# Recognizing a strand edge on a thioesterase family protein

An exposed β-strand offers backbone hydrogen bonds that water already satisfies. A binder must replace that water with well-aligned partners while fitting its side chains to the surface alongside. This site on a thioesterase family protein combines such a strand with a nonpolar patch and a charged helix.

Target sequence: MQAKKVSESEVVMTHRPLPQDANPAGYVHGGVILKHIDLAGAVAAMRHCRTPVVTASIDRMDFRAPVNVGELMLLKASVNLTGGTSLEVGVRVEAENLLTGEVRHAASAYLTFVAMGPDRKPVAVPPLLCETPTHERRCVEARRRRELRREERRAERDAQAAQHCTCDDEPVV

Starting minibinder, 67 residues: RRIRMDIDIDFPGISPEDALEIFARFLDFAQENGVHGFRLRIRNSDGDGDDDLFSFSVSFNDFFDLF

Modelled complex:
Amino acid sequence: MQAKKVSESEVVMTHRPLPQDANPAGYVHGGVILKHIDLAGAVAAMRHCRTPVVTASIDRMDFRAPVNVGELMLLKASVNLTGGTSLEVGVRVEAENLLTGEVRHAASAYLTFVAMGPDRKPVAVPPLLCETPTHERRCVEARRRRELRREERRAERDAQAAQHCTCDDEPVV
Amino acid sequence: RRIRMDIDIDFPGISPEDALEIFARFLDFAQENGVHGFRLRIRNSDGDGDDDLFSFSVSFNDFFDLF
Repeated sequence: MQAKKVSESEVVMTHRPLPQDANPAGYVHGGVILKHIDLAGAVAAMRHCRTPVVTASIDRMDFRAPVNVGELMLLKASVNLTGGTSLEVGVRVEAENLLTGEVRHAASAYLTFVAMGPDRKPVAVPPLLCETPTHERRCVEARRRRELRREERRAERDAQAAQHCTCDDEPVV
Repeated sequence: RRIRMDIDIDFPGISPEDALEIFARFLDFAQENGVHGFRLRIRNSDGDGDDDLFSFSVSFNDFFDLF
């Protein structure tokens, strides 16, 4: 399977929120911002994989500033790391005041996608080719995030195994 | 003080789209009620294995999940 460059996954998407996307104070709902983050992340992931993808996790979503109705949201995404059937995409959200031209960092997130093939089963993803020191740094940081997720999943499985050794095996609600 | 939540839901048969919608609703709730961050895990207990866990986290700080 041919490796693909980070630059092949790069996407910039824009959205101008409408009043219905915001609370009465004019602050865009976090869920709306999240939806656009997921859309931009999926575009980057699909450009790399050329398959459908599903979102498996969103890590370290960091809200730095509100987004206001009337501003332009810019969503910048690219692939940071690939696994066997999964990949991590970083998304940066900027808000531009269209009257002044000022731009600020509104949010960022790291999403894990799984590439999906026929029969809705995971499929292999192309390896990632890093071209610049920035791409290498993002890869190193993404690898660390992946290890933290793996540690969390391992701890959860261990806790579930201990729970199943009890006499009371009821679903968690 | 900072209010942080850790939420675990068992939701048989949940789709990725529905999992994301639940996360969006919790995100709005957190913003409206002064919650400074949360972790949401949604398990599809209807599934066959470990790949049916959706994990979402949000923070209003730089380091949310240091272990």

The binder's third strand pairs with target Ile58, Met61 and Phe63, while its first helix lies over target Gly30, Gly31 and Leu34. Every structure and effect described here is computed rather than measured. Each trial mutates the incumbent, the best design so far, and is judged against it.

## The third strand and the first helix

Trial 1 makes V58I in the binder's third strand, where valine packs against target Met61 and Phe63. Checked in silico, it looks like a downgrade. Isoleucine keeps only Met61, and binder Leu27 loses touch with target Leu34 and Met61. The extra carbon probably crowds this junction.

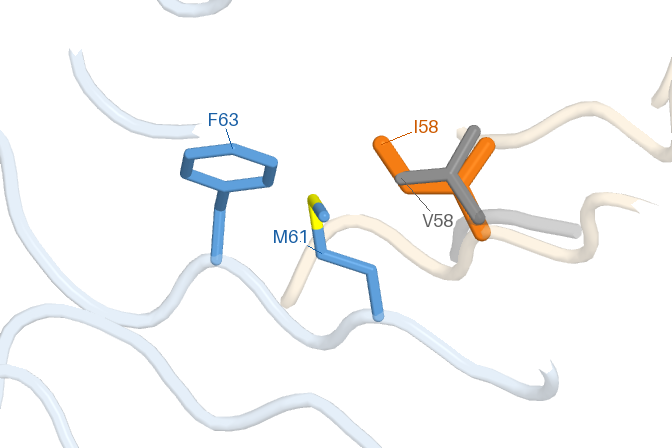
V58I beside target Met61 and Phe63, with the old side chain gray, the new one orange and target residues blue. Throughout, dashed lines are the polar contacts of just the one model drawn; a bond that most other predictions lack is treated as absent in the text.

Trial 2 makes D28N in the first helix, where aspartate hydrogen-bonds to the backbone of target Gly30 and Gly31. The interaction is predicted to be preserved. Asparagine retains the Gly31 bond, suggesting that a negative charge is dispensable here.

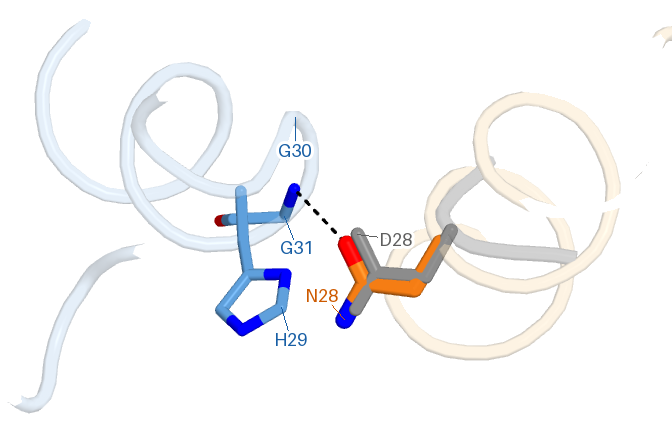
D28N with target His29, Gly30 and Gly31.

Trial 3 removes the same aspartate with D28G and adds F54Y, at a strand residue that grazes target Thr55 and Ala56. Binding-wise, the variant is predicted to be impaired. Tyrosine packs on Ala56, but glycine makes no lasting contact. Lost hydrogen bonds or a looser helix could be responsible, though the two mutations cannot be separated.

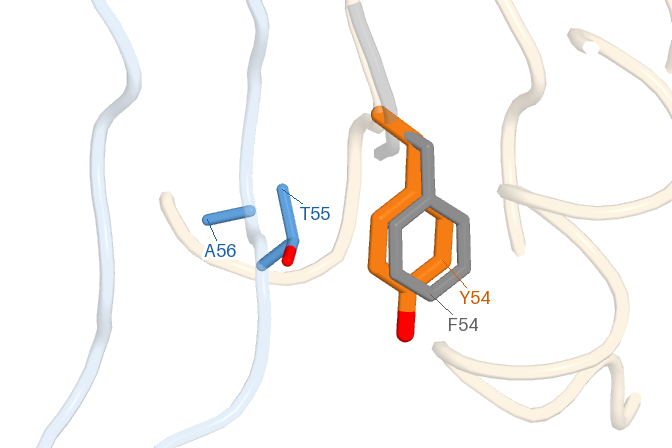
F54Y with target Thr55 and Ala56.

Trial 4 pairs D28E, again at the aspartate facing the target glycines, with L53E, where the binder's backbone hydrogen-bonds to target Arg153. In silico, this looks like a wash. Binder Glu28 only brushes target His29, so the aspartate's bonds may be replaceable. Binder Glu53 forms a salt bridge with Arg153 but also approaches target Glu156, whose repulsion may offset the attraction.

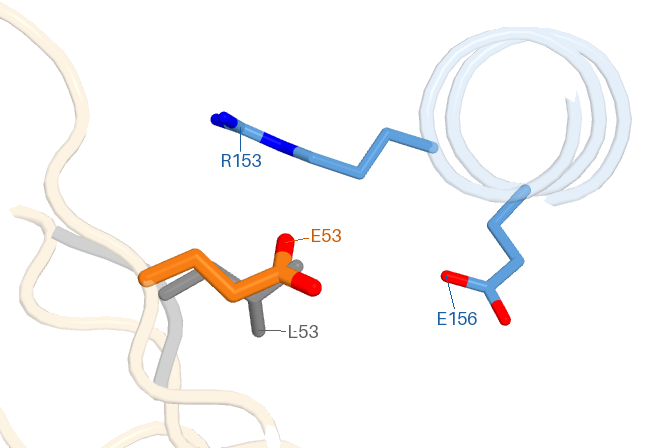
L53E with target Arg153 and Glu156.

## The flanks of the paired strand

Trial 5 makes N61F at a binder loop residue with no stable target contact. The modelled interaction holds steady. Phenylalanine lies against target Asp62 and Arg64, and its backbone bonds to target Phe63. These charged neighbors probably offer a ring little hydrophobic reward.

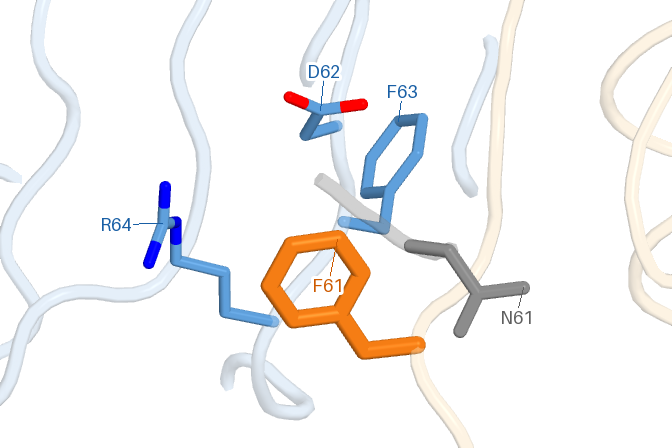
N61F with target Asp62, Phe63 and Arg64, the old binder laid onto the new pose.

Trial 6 combines L53Y, at the leucine whose backbone meets target Arg153, with D62F, at a second-helix residue lacking steady target contact. Predicted binding is severely impaired. The variant has no reliable placement, so contacts cannot explain the loss or assign it to either new ring.

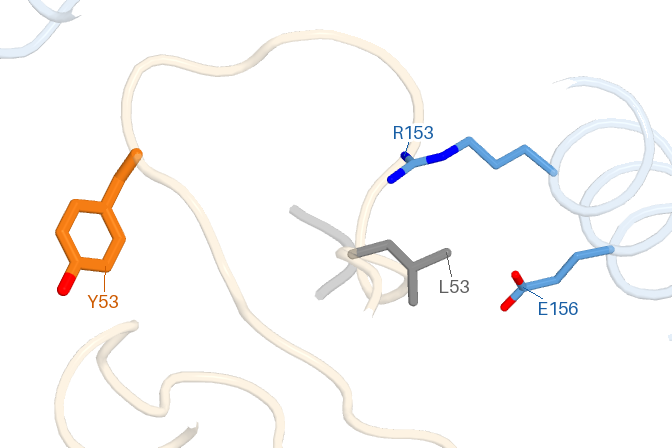
L53Y with target Arg153 and Glu156, the variant laid onto the earlier design's pose.

## The face of the first helix

Trial 7 makes L27W, where the binder's leucine packs against target Gly30, Leu34, Met61 and Phe63. Computationally, it looks like a major downgrade. Tryptophan loses Leu34 and the binder shifts, parting its Phe23 from target Ile58 and its Pro16 from target Val54. The indole appears too bulky for this space.

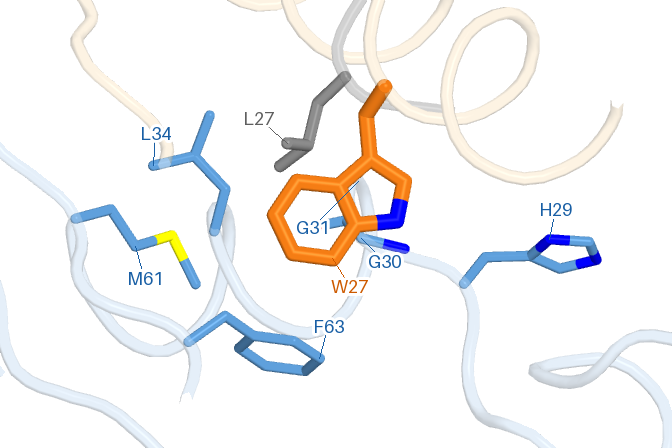
L27W among target His29, Gly30, Gly31, Leu34, Met61 and Phe63.

Trial 8 makes P16S near the start of the helix, where proline rests on target Val54. The interaction is predicted to be strengthened. Serine hydrogen-bonds to the backbone of target Thr55, plausibly satisfying a polar group that proline cannot. This variant becomes the incumbent.

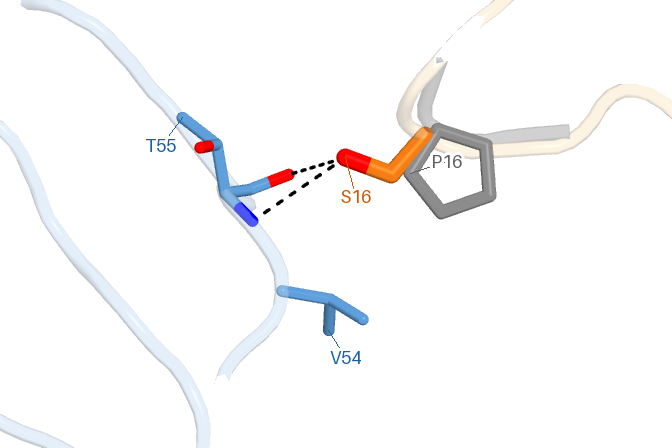
P16S with target Val54 and Thr55.

## The end of the strand and its loop

Trial 9 makes S59R, where the binder's backbone pairs with target Met61 and Phe63. Binding-wise, the prediction is essentially unchanged. Arginine keeps the pairing and adds a salt bridge to target Asp62. Such a bridge may barely repay the cost of shedding water and ordering a long side chain.

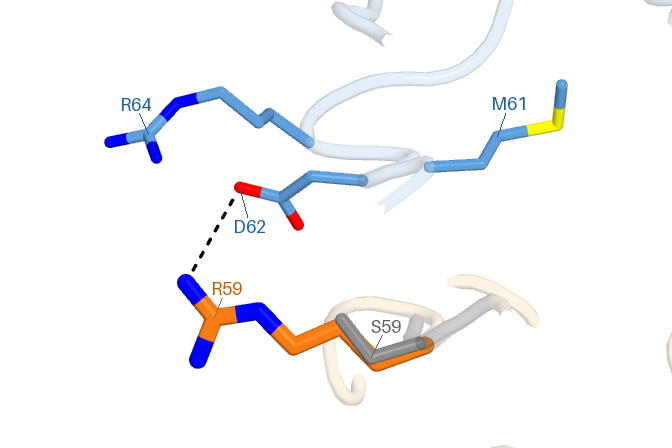
S59R with target Met61, Asp62 and Arg64.

Trial 10 makes N61S. In the present incumbent, this binder asparagine bonds to the backbone of target Phe63 and Arg64 and packs against the latter. Checked in silico, the mutation looks neutral. Serine reproduces these contacts, which suggests, as phenylalanine did, that side-chain identity matters little here.

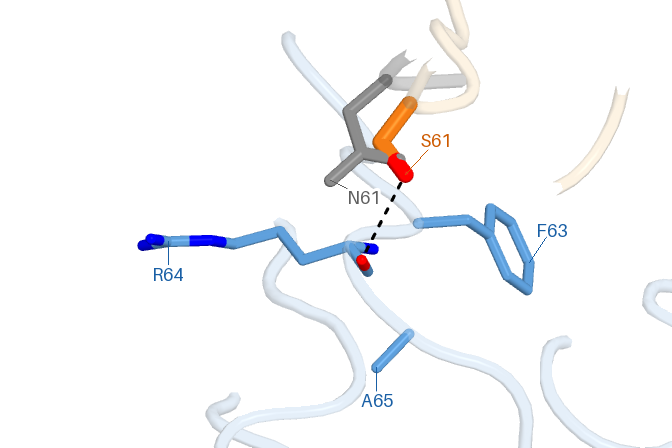
N61S with target Phe63, Arg64 and Ala65.

Trial 11 makes S59G at the serine paired with target Met61 and Phe63. The predicted interaction is weakened. The backbone bonds persist, so contacts do not explain the result. Since serine and arginine both serve, glycine's flexibility and poor strand propensity are likely causes.

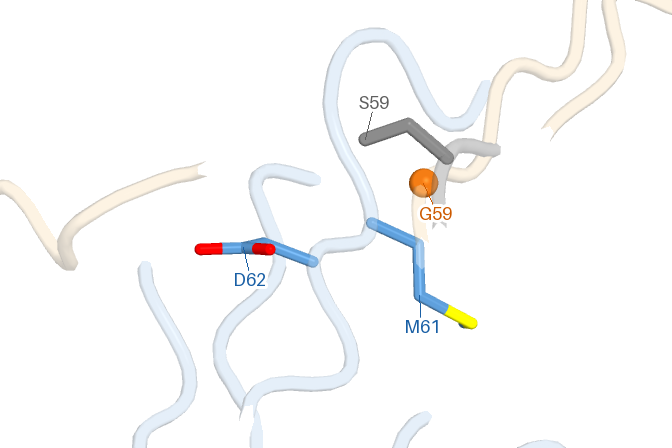
S59G with target Met61 and Asp62.

## Where helix and strand meet

Trial 12 combines L27V and V58A. The incumbent's leucine touches target Gly30, Leu34 and Phe63, and its valine touches target Met61 and Phe63. Predicted binding is improved, and both mutations join P16S in the new incumbent.

Binder Val27 keeps the Gly30 and Phe63 contacts, while binder Ala58 only skims the target. Elsewhere, binder Ala24 meets target Gly31, binder Gln31 bonds to the backbone of target Val28, and binder Phe63 packs on target Phe63, although binder Asn61 loses contacts. Less bulk may let the surfaces settle together, consistent with the losses on enlarging either position. Neither mutation can be credited alone.

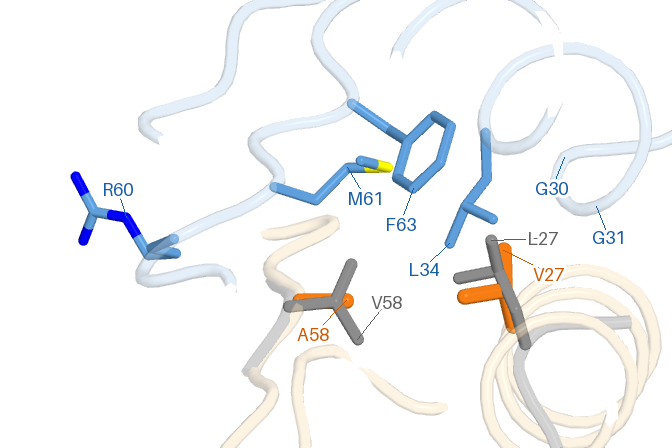
L27V and V58A with target Gly30, Gly31, Leu34, Arg60, Met61 and Phe63.

## The second helix and the supporting fold

Trial 13 combines F63A and L66K in the binder's second helix. The phenylalanine covers target Phe63 through Pro66, and the leucine touches target Ala65. In silico, the pair looks like an even trade. Alanine barely reaches target Arg64 and lysine finds no steady partner. New contacts nearby, including binder Ser59 bonding to target Asp62, may compensate.

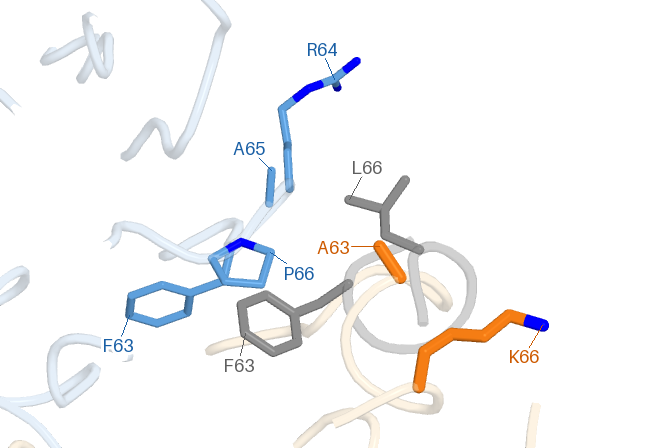
F63A and L66K with target Phe63, Arg64, Ala65 and Pro66.

Trial 14 makes F26K at a first-helix residue with no persistent target contact. The interaction is predicted to be greatly weakened, and no dependable pose emerges. The phenylalanine may belong to the binder's own core, where a charge would disturb the fold.

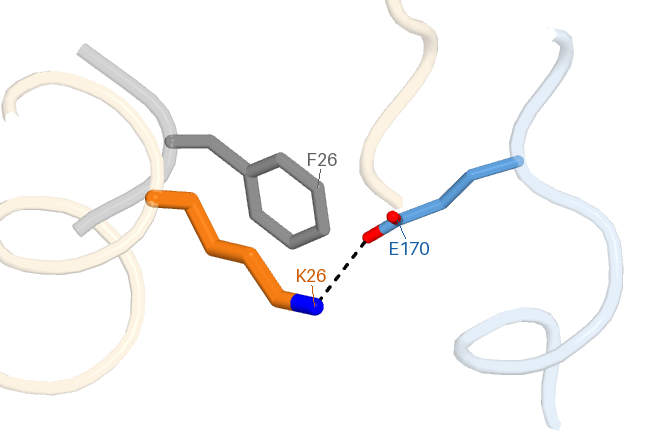
F26K with target Glu170.

Trial 15 makes I3K in the binder's first strand, also without steady target contact. Binding-wise, the variant is expected to be impaired. Lysine finds no target partner either, but contacts rearrange, with binder Phe63 and Leu66 losing their hold on target Phe63 and Ala65. The effect is probably indirect, through the binder's internal packing.

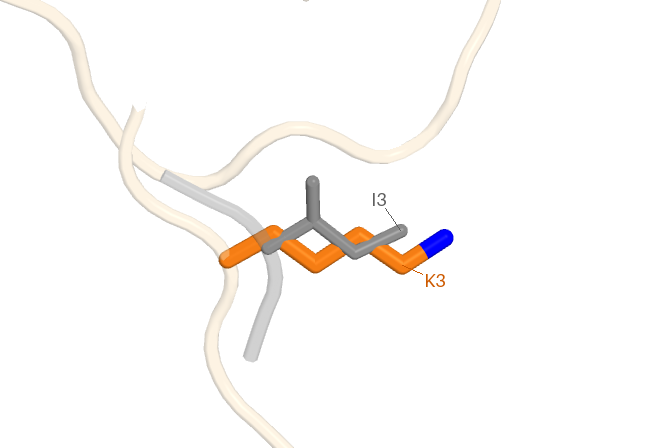
I3K, with no target residue close enough to be drawn.

## The rim of the interface

Trial 16 pairs L20V, at a first-helix leucine now resting on target Thr55, with N61S, at a loop residue that again lacks stable contact. Checked computationally, it looks like a draw. Valine keeps Thr55 and adds target Asp38, while serine bonds to the backbone of target Phe63 and Arg64. Binder Gln31 and Leu66 each lose a contact, so gains and losses may cancel.

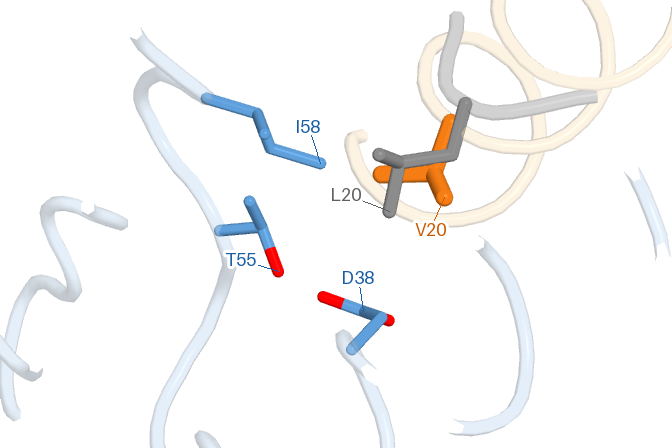
L20V with target Asp38, Thr55 and Ile58.

Trial 17 combines Q31G and F54E. The binder's glutamine bonds to the backbone of target Val28 and Gly30, and its phenylalanine packs on target Ala56. The predicted interaction is sharply weakened, leaving no trustworthy pose to inspect. Glycine removes a polar anchor and glutamate puts charge at a nonpolar contact, so either or both could be responsible.

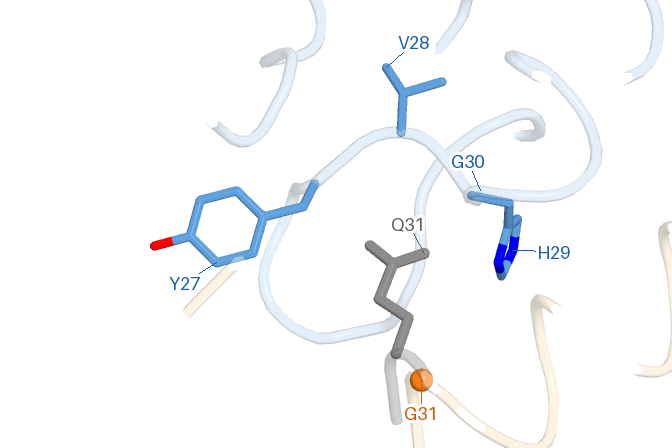
Q31G with target Tyr27, Val28, His29 and Gly30.

## What this surface favors

The best design is the variant from trial 12, carrying P16S, L27V and V58A. It is predicted to bind far better than the start, with a confidently modelled interface.

Final sequence: RRIRMDIDIDFPGISSEDALEIFARFVDFAQENGVHGFRLRIRNSDGDGDDDLFSFSASFNDFFDLF

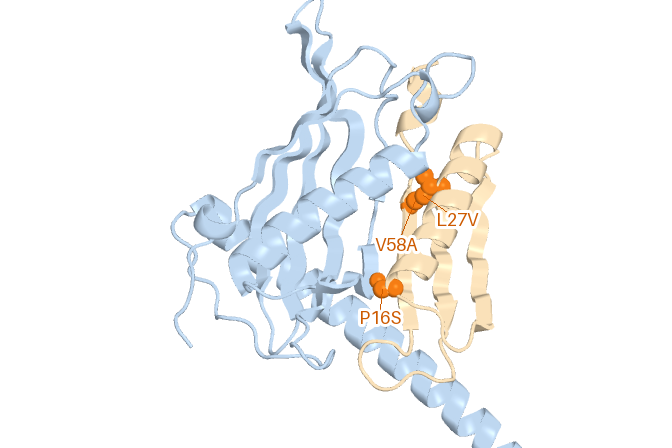
The final complex, with the target pale blue, the binder pale orange and side chains that differ from the start as orange spheres.

The predictions favor a binder strand whose Ser55, Ser57 and Ser59 pair through their backbone with target Ile58, Met61 and Phe63. Beside it, they favor compact nonpolar residues at binder positions 27 and 58, tested together as valine and alanine. Binder Phe23 covers target Leu34 and Ile58 in the final model, though it is never mutated.

At the edges, the predictions favor polar groups that meet target backbone, most clearly serine at binder position 16. Binder Asp28 and Gln31 make similar bonds, although position 28 accepts asparagine. Untested salt bridges join binder Arg39 and Arg41 to target Glu152, while newly added bridges and mutations at binder position 61 bring no clear predicted gain.

The predictions argue against added bulk at binder positions 27 and 58, glycine at 59, and lysine in place of Ile3 or Phe26, which seem to support the fold. The paired mutations D28G with F54Y, L53Y with D62F, and Q31G with F54E are also disfavored, with individual responsibility unresolved.